Interviewer: The target is a MyfA/PsaA family fimbrial adhesin from Yersinia: MNMKEFVKKPLAIAVLMLTFGGVANMARAADILQSQDVSATKEVKQGGAFKVEFIPSSKEVVSGKQVEDSEVFILKVSDTALHSGWALITTGSSKGGFMYTDSGDKVKLDSSEWTWSDSDDSWHINDDGNAEQEMQLLIPKDAVVRAGKYHFTGRVNEFID

The starting design is a 63-residue minibinder: QSEDEVVVKVKTTRVGGRRYTSVWFSVSANAGDDDDDNDAFVFTGTPPDDDEERVVLARRRRQ

This is the structural model for those sequences.
Amino acid sequence: MNMKEFVKKPLAIAVLMLTFGGVANMARAADILQSQDVSATKEVKQGGAFKVEFIPSSKEVVSGKQVEDSEVFILKVSDTALHSGWALITTGSSKGGFMYTDSGDKVKLDSSEWTWSDSDDSWHINDDGNAEQEMQLLIPKDAVVRAGKYHFTGRVNEFID
Amino acid sequence: QSEDEVVVKVKTTRVGGRRYTSVWFSVSANAGDDDDDNDAFVFTGTPPDDDEERVVLARRRRQ
């Protein structure tokens, strides 16, 4: 079951505007002996559109002292169903907003546009729109980063108030 | 190996008046000159019904 593509799943079926057409189809029988208006509508169900992508940045991160904020991961989220916002919860060794190596090196990350919550160990944003939301996770300028393979573990929450 | 299927957890929870849909994931990236071993995570689909948990296959890209 590969759900990577924009696979449309059944959501609540939106009823399009055809109740008027169906209601009016017999209004004029007395004026027309052999004619009857007909109308029909086909509903096309909109499949699921909930999407989460979390990818390493294609930009190179060079070890050492960062001369500028350096993009390391990109979160992309979207949903056409109703929602009020998104959160990226940091989990495991990433709790507190870190990426980490197997040897235990940690680098604290910042978000480009989302708000950090110390109490929830998360970045969050309010968003009720259908447009894709994107958050970049950044190594801050002046942070010193050793070369290595850095892991990030997390949980994306979509919430509806 | 361009794409794998990986088992992920997706859960919808309702607490008070707020509904949450959660997706758990893990990825990695390299710092320095070595970019060969980056991971990416992509999930698309419909959330589970309220208070349901689903274990699904999702795509993970590795080098």

What does the site look like?

Designer: It is mostly beta strand, including target residues F50 to P56 and G148 to I160. Aromatic side chains such as F54 and F152 mix with charged ones such as K51 and R155. All the structures and binding effects we discuss are inferred by computation, not measured.

Interviewer: So if I introduce V23I into the binder, does binding go down?

Designer: No, it is predicted to go up. The starting design has no reliable placement, but here I23, in the binder's second strand, rests against target V52 and makes a backbone hydrogen bond with target V156. The extra carbon may help seat the strand. This candidate becomes the parent sequence, on which we build.

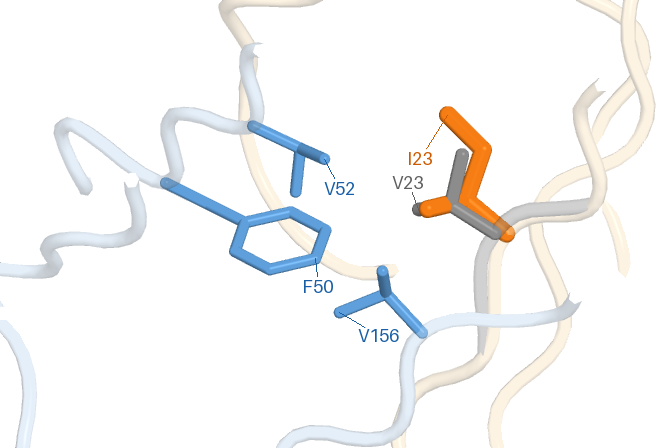
V23I beside target F50, V52 and V156, with the old side chain gray, the new one orange and target residues blue. Only one of the repeated predictions is pictured each time, with dashes for its possible hydrogen bonds; a bond that most other predictions lack is treated as absent in the text.

Interviewer: What's the verdict on R54E?

Designer: Neutral. Predicted binding is about the same. Neither arginine nor glutamate at this fourth-strand position keeps contact with the target, which probably explains why reversing the charge matters little. The parent sequence stays.

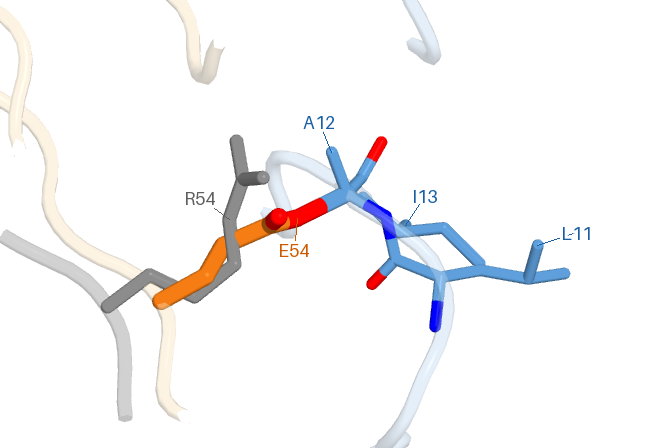
R54E, shown with target L11, A12 and I13.

Interviewer: My colleague thinks the V6I variant binds more poorly than the parent sequence. Is that true?

Designer: No, it is predicted to bind more strongly, and we keep it. Position 6, in the first strand, has no lasting target contact before or after. Binder I23 gains a contact with target F50, so the effect may be indirect.

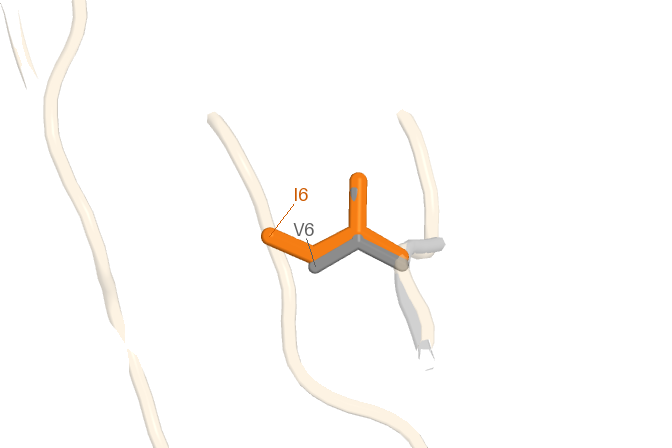
V6I, with no target residue near enough to draw.

Interviewer: Explain what Y20R does to binding.

Designer: It severely impairs predicted binding. Binder Y20, in the second strand, lies against target N157 and F159, whereas with arginine the binder has no dependable pose. A flexible, charged side chain seems a poor replacement for a flat ring on that surface. We keep tyrosine.

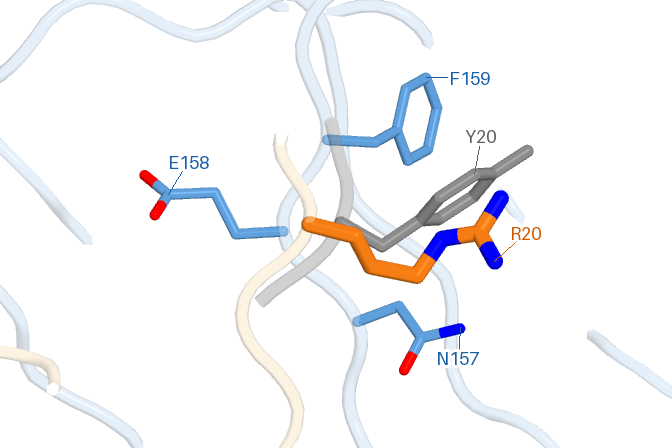
Y20R beside target N157, E158 and F159.

Interviewer: True or false: A31L would cost the binder some of its binding.

Designer: False; it gains predicted binding, and L31 is carried forward. At this end of the second strand, both alanine and leucine touch target V61 and Y150 and form a backbone hydrogen bond with target G148. Leucine plausibly fills that hydrophobic space better, though binder I23 loses its contact with target F50.

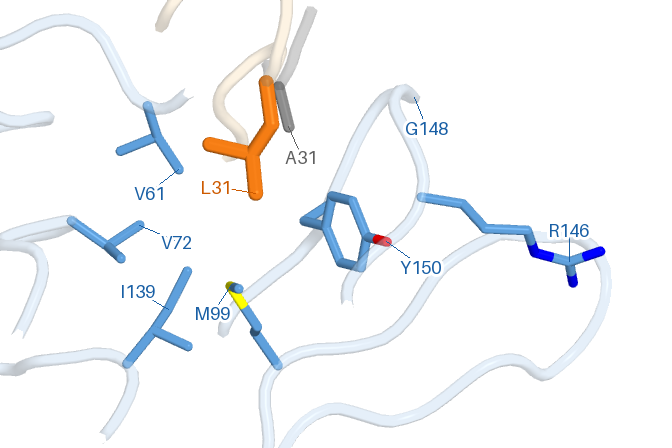
A31L among target residues including V61, G148 and Y150.

Interviewer: Should I expect D4E/W24D/R54E to boost binding?

Designer: Yes, a boost is predicted, and all three enter the parent sequence. In the second strand, W24 lies against target R155; aspartate keeps that contact and adds a salt bridge. Binder positions 4 and 54 still have no steady partner. Elsewhere, binder T44 picks up target G48 and K51, while I23 loses target V52. The salt bridge is a tempting explanation, but no candidate isolates it.

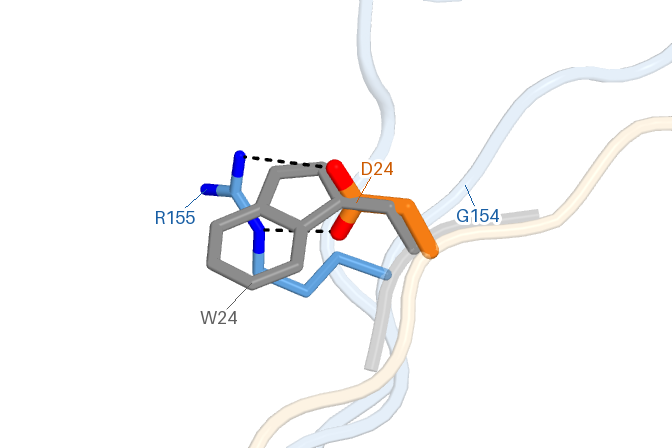
W24D beside target G154 and R155.

Interviewer: If I introduce V10H/V27I/A40S, does binding go down?

Designer: Yes, predicted binding drops sharply, and the binder can no longer be placed with confidence. In the parent sequence, first-strand V10 grazes target F50, second-strand V27 sits against target F54 and F73, and third-strand A40 meets target I55. Added polarity at 10 and 40 or crowding at 27 could each disturb these hydrophobic contacts. None is kept.

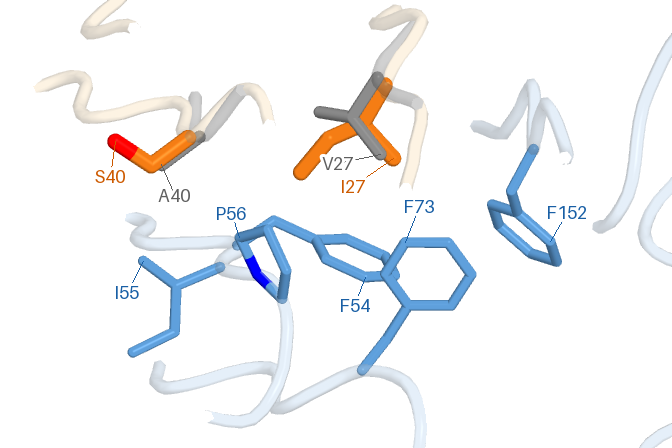
V27I/A40S with target F54, I55, P56, F73 and F152.

Interviewer: What's the verdict on R61I?

Designer: Neutral, with predicted binding essentially unchanged. R61, in the binder's fourth strand, only brushes target E53, and isoleucine has no steady partner. Binder T44 also loses target K51. Neither contact seems to contribute much, and the parent sequence stands.

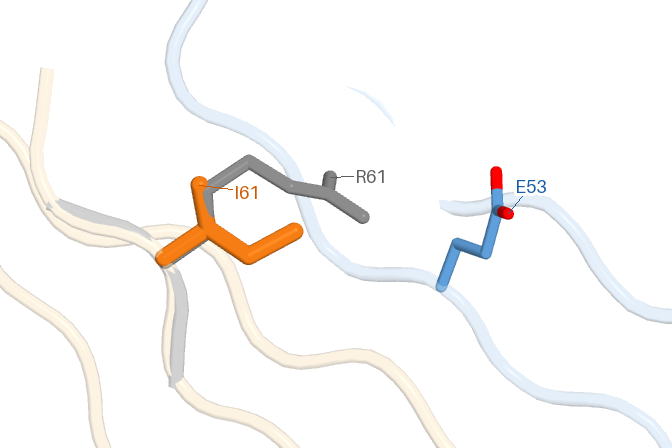
R61I near target E53.

Interviewer: Is it true, as my colleague thinks, that D24W/L31D/T44N binds more poorly than the parent sequence?

Designer: Yes, far more poorly in the prediction, so it is dropped. D31 touches target A147 but gives up leucine's contacts with target V61 and Y150 and the backbone bond to G148. W24 still meets target R155, without the salt bridge, and third-strand N44 only skims target A49, F50 and K51. New contacts elsewhere, including binder I23 with target V52, do not compensate. I suspect the charge placed in a hydrophobic spot at 31, though the substitutions are not separated.

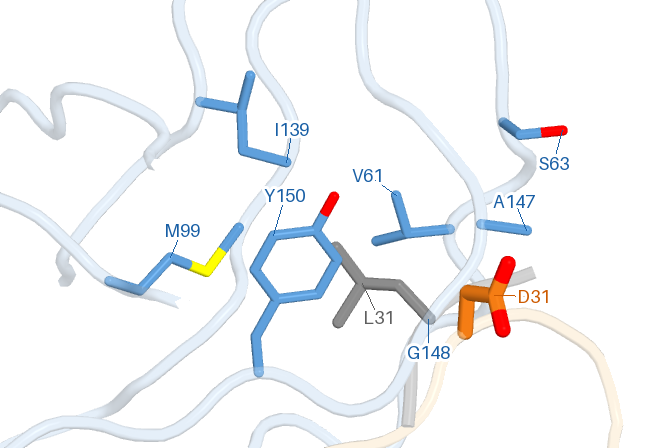
L31D among target residues including V61, A147, G148 and Y150.

Interviewer: Explain what T44E does to binding.

Designer: It leaves predicted binding about the same. Threonine touches target G48 and K51, while glutamate retains only K51. No salt bridge appears, a reminder that neighbouring opposite charges need not pair. T44 stays.

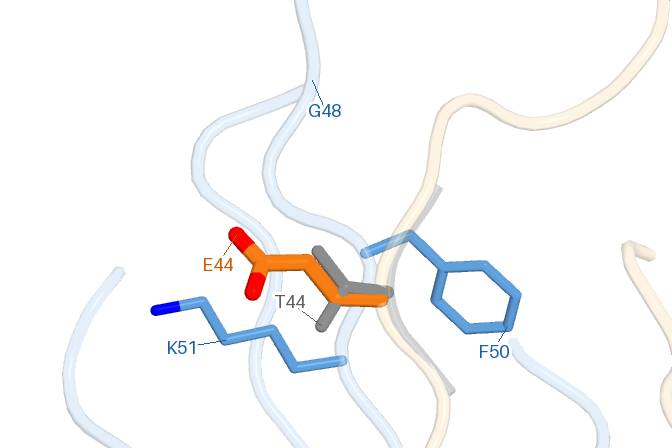
T44E beside target G48, F50 and K51.

Interviewer: True or false: R19E/I23K/S28E would cost some binding.

Designer: True; much of the predicted binding is lost, along with any reliable pose. All three lie in the binder's second strand. In the parent sequence, R19 and I23 make backbone hydrogen bonds with target I160 and V156, and S28 touches target K149 and H151. Lysine at 23 may be badly suited to its hydrophobic surroundings, but either glutamate could contribute. We discard the set.

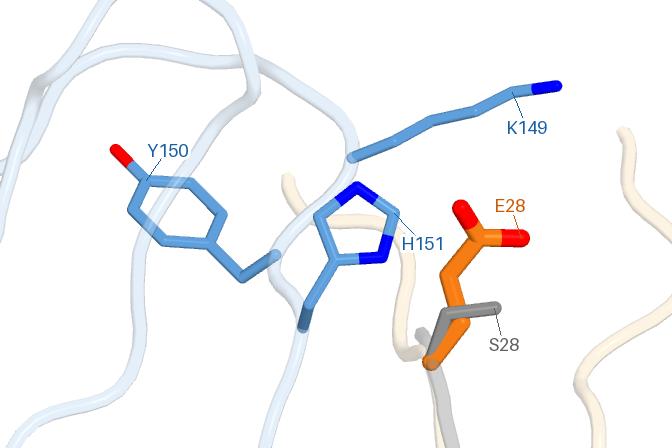
S28E beside target K149, Y150 and H151.

Interviewer: Should I expect N38S to boost binding?

Designer: No, expect little change. Both side chains at this third-strand position rest on target P56, so the smaller one appears sufficient. Binder T44 loses target G48 with no evident cost. We stay with N38.

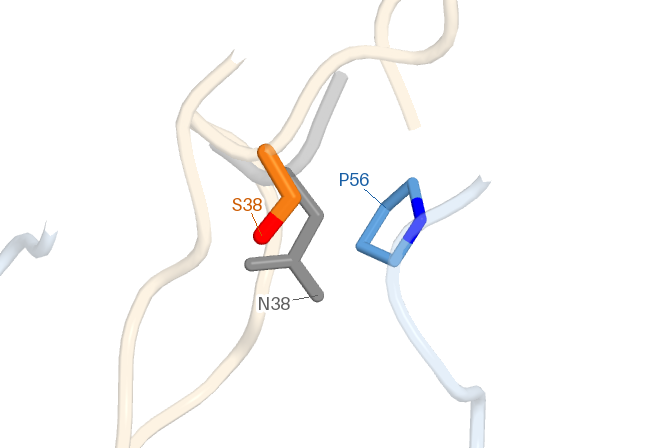
N38S beside target P56.

Interviewer: So if I introduce T21R, does binding go down?

Designer: Yes, it drops steeply in the prediction. Second-strand T21 touches target F50 and bonds through its backbone to target E158. Arginine keeps both, adds packing against target E158 and I160, and forms salt bridges with target D79 and E158. Binder I23 regains target V52, while T44 loses target G48. These contacts do not explain the decline, and they show that a richer-looking interface can fare worse. T21 stays.

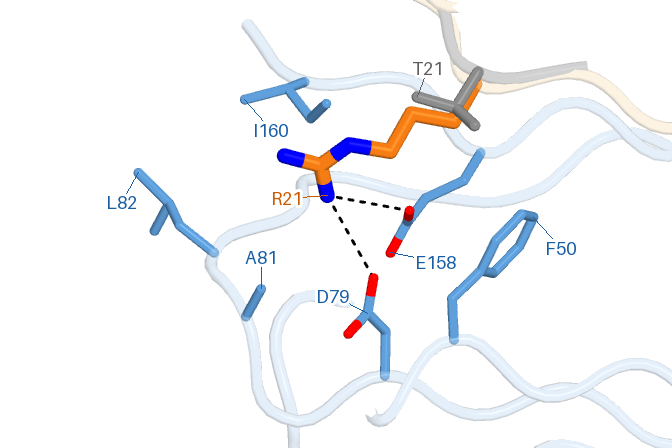
T21R among target residues including F50, D79, E158 and I160.

Interviewer: What's the verdict on Y20T/F25W/L31V?

Designer: Unfavourable, with weaker predicted binding, so it is not kept. T20 holds target N157 but loses F159. In the middle of the second strand, W25 meets the same target residues as phenylalanine: F54, L88, F152, G154 and V156. V31 keeps leucine's partners and adds target S63, V145 and A147, while binder N30 loses target K149. A cost from removing the ring at 20 would fit Y20R, but the other substitutions may matter too.

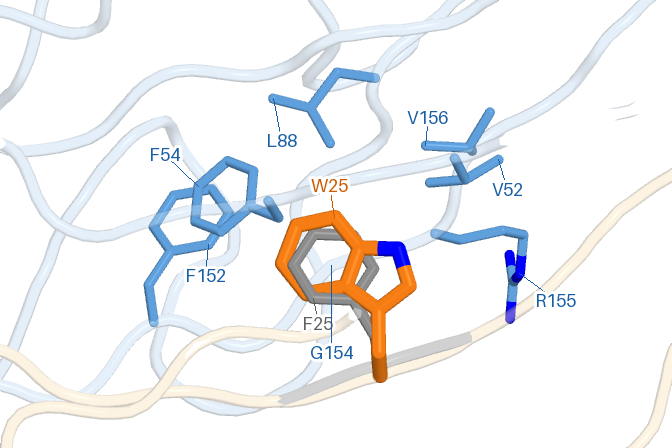
F25W, with the old binder laid onto the new pose, among target residues including F54, L88, F152 and V156.

Interviewer: My colleague thinks S28T/A29L/R61I binds more poorly than the parent sequence. What is your opinion?

Designer: It is predicted to bind more strongly, and all three are kept. Like serine, T28 touches target K149, but its contact with target H151 becomes a hydrogen bond. Next door, L29 keeps alanine's contact with target F73 and backbone bond to Y150, and also reaches target V72. I61 gives up the faint contact with target E53, and binder G32 loses a backbone bond to target V61. Since R61I alone is neutral, the gain probably comes from 28, 29 or both.

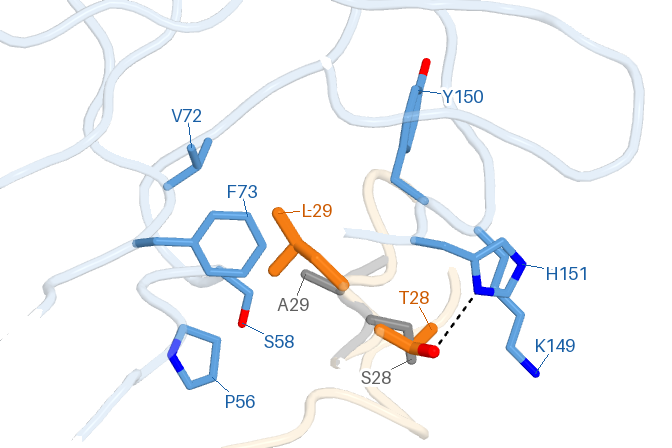
S28T/A29L, with the old binder laid onto the new pose, near target residues including V72, F73, K149 and H151.

Interviewer: Explain what V7P/V10L/D24W does to binding.

Designer: It enhances predicted binding, and the set is kept. First-strand position 7 has no lasting target contact as valine or proline. L10 lies against target F50, as valine does in the parent sequence, and binder I23 regains target V52. W24 stays against target R155 but loses the salt bridge, so that bridge appears dispensable. Better hydrophobic packing may be responsible, though no single substitution can take the credit.

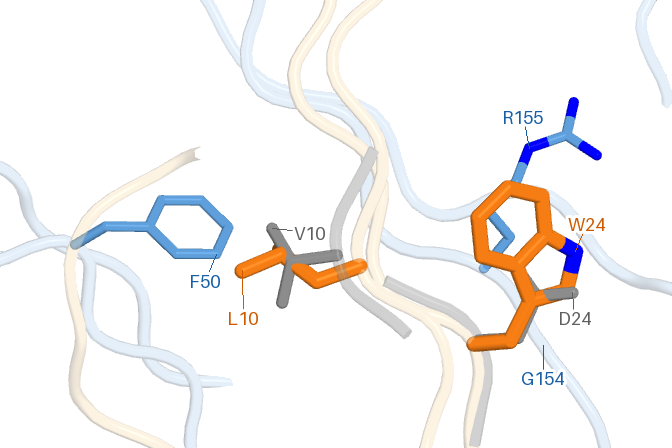
V10L/D24W with target F50, G154 and R155.

Interviewer: Which design comes out best overall?

Designer: That last candidate, with a confidently modelled interface and far better predicted binding than the start: QSEEEIPVKLKTTRVGGRRYTSIWFSVTLNLGDDDDDNDAFVFTGTPPDDDEEEVVLARRIRQ

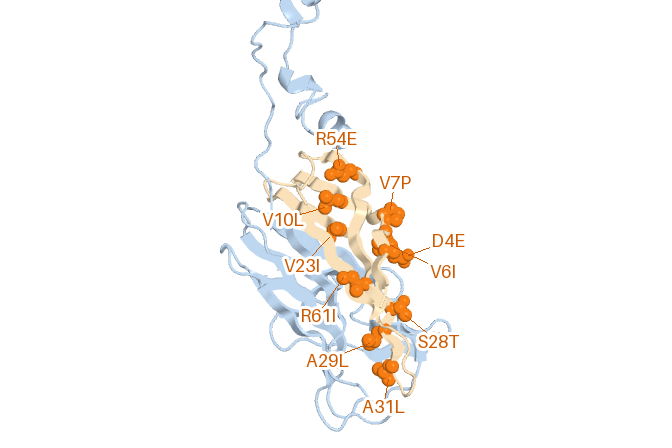
The final complex, with the target pale blue, the binder pale orange and side chains that differ from the start as orange spheres.

Interviewer: So what does this target want from a binder?

Designer: The predictions favor strand pairing backed by hydrophobic side chains. The binder's second strand makes backbone hydrogen bonds at alternate positions from 19 to 31, running along the target from I160 to G148. Its third strand pairs with target F54, V52 and F50 through F41, F43 and G45.

The clearest preferences, from single substitutions, are isoleucine at binder position 23 by target F50 and V52, leucine at 31 by target V61 and Y150, and tyrosine at 20 by target F159. Binder F25, V27, L29 and L10 add hydrophobic packing, and T28 hydrogen-bonds to target H151, though their support comes from grouped changes. Position 24, beside target R155, appears to accept tryptophan or aspartate, and 38, 44, 54 and 61 tolerate the single substitutions tried.

The predictions argue against arginine at 20 or 21, even where it adds salt bridges. Less certainly, they also argue against charge at 23 or 31, where the target's hydrophobic surface seems best met by a large nonpolar side chain.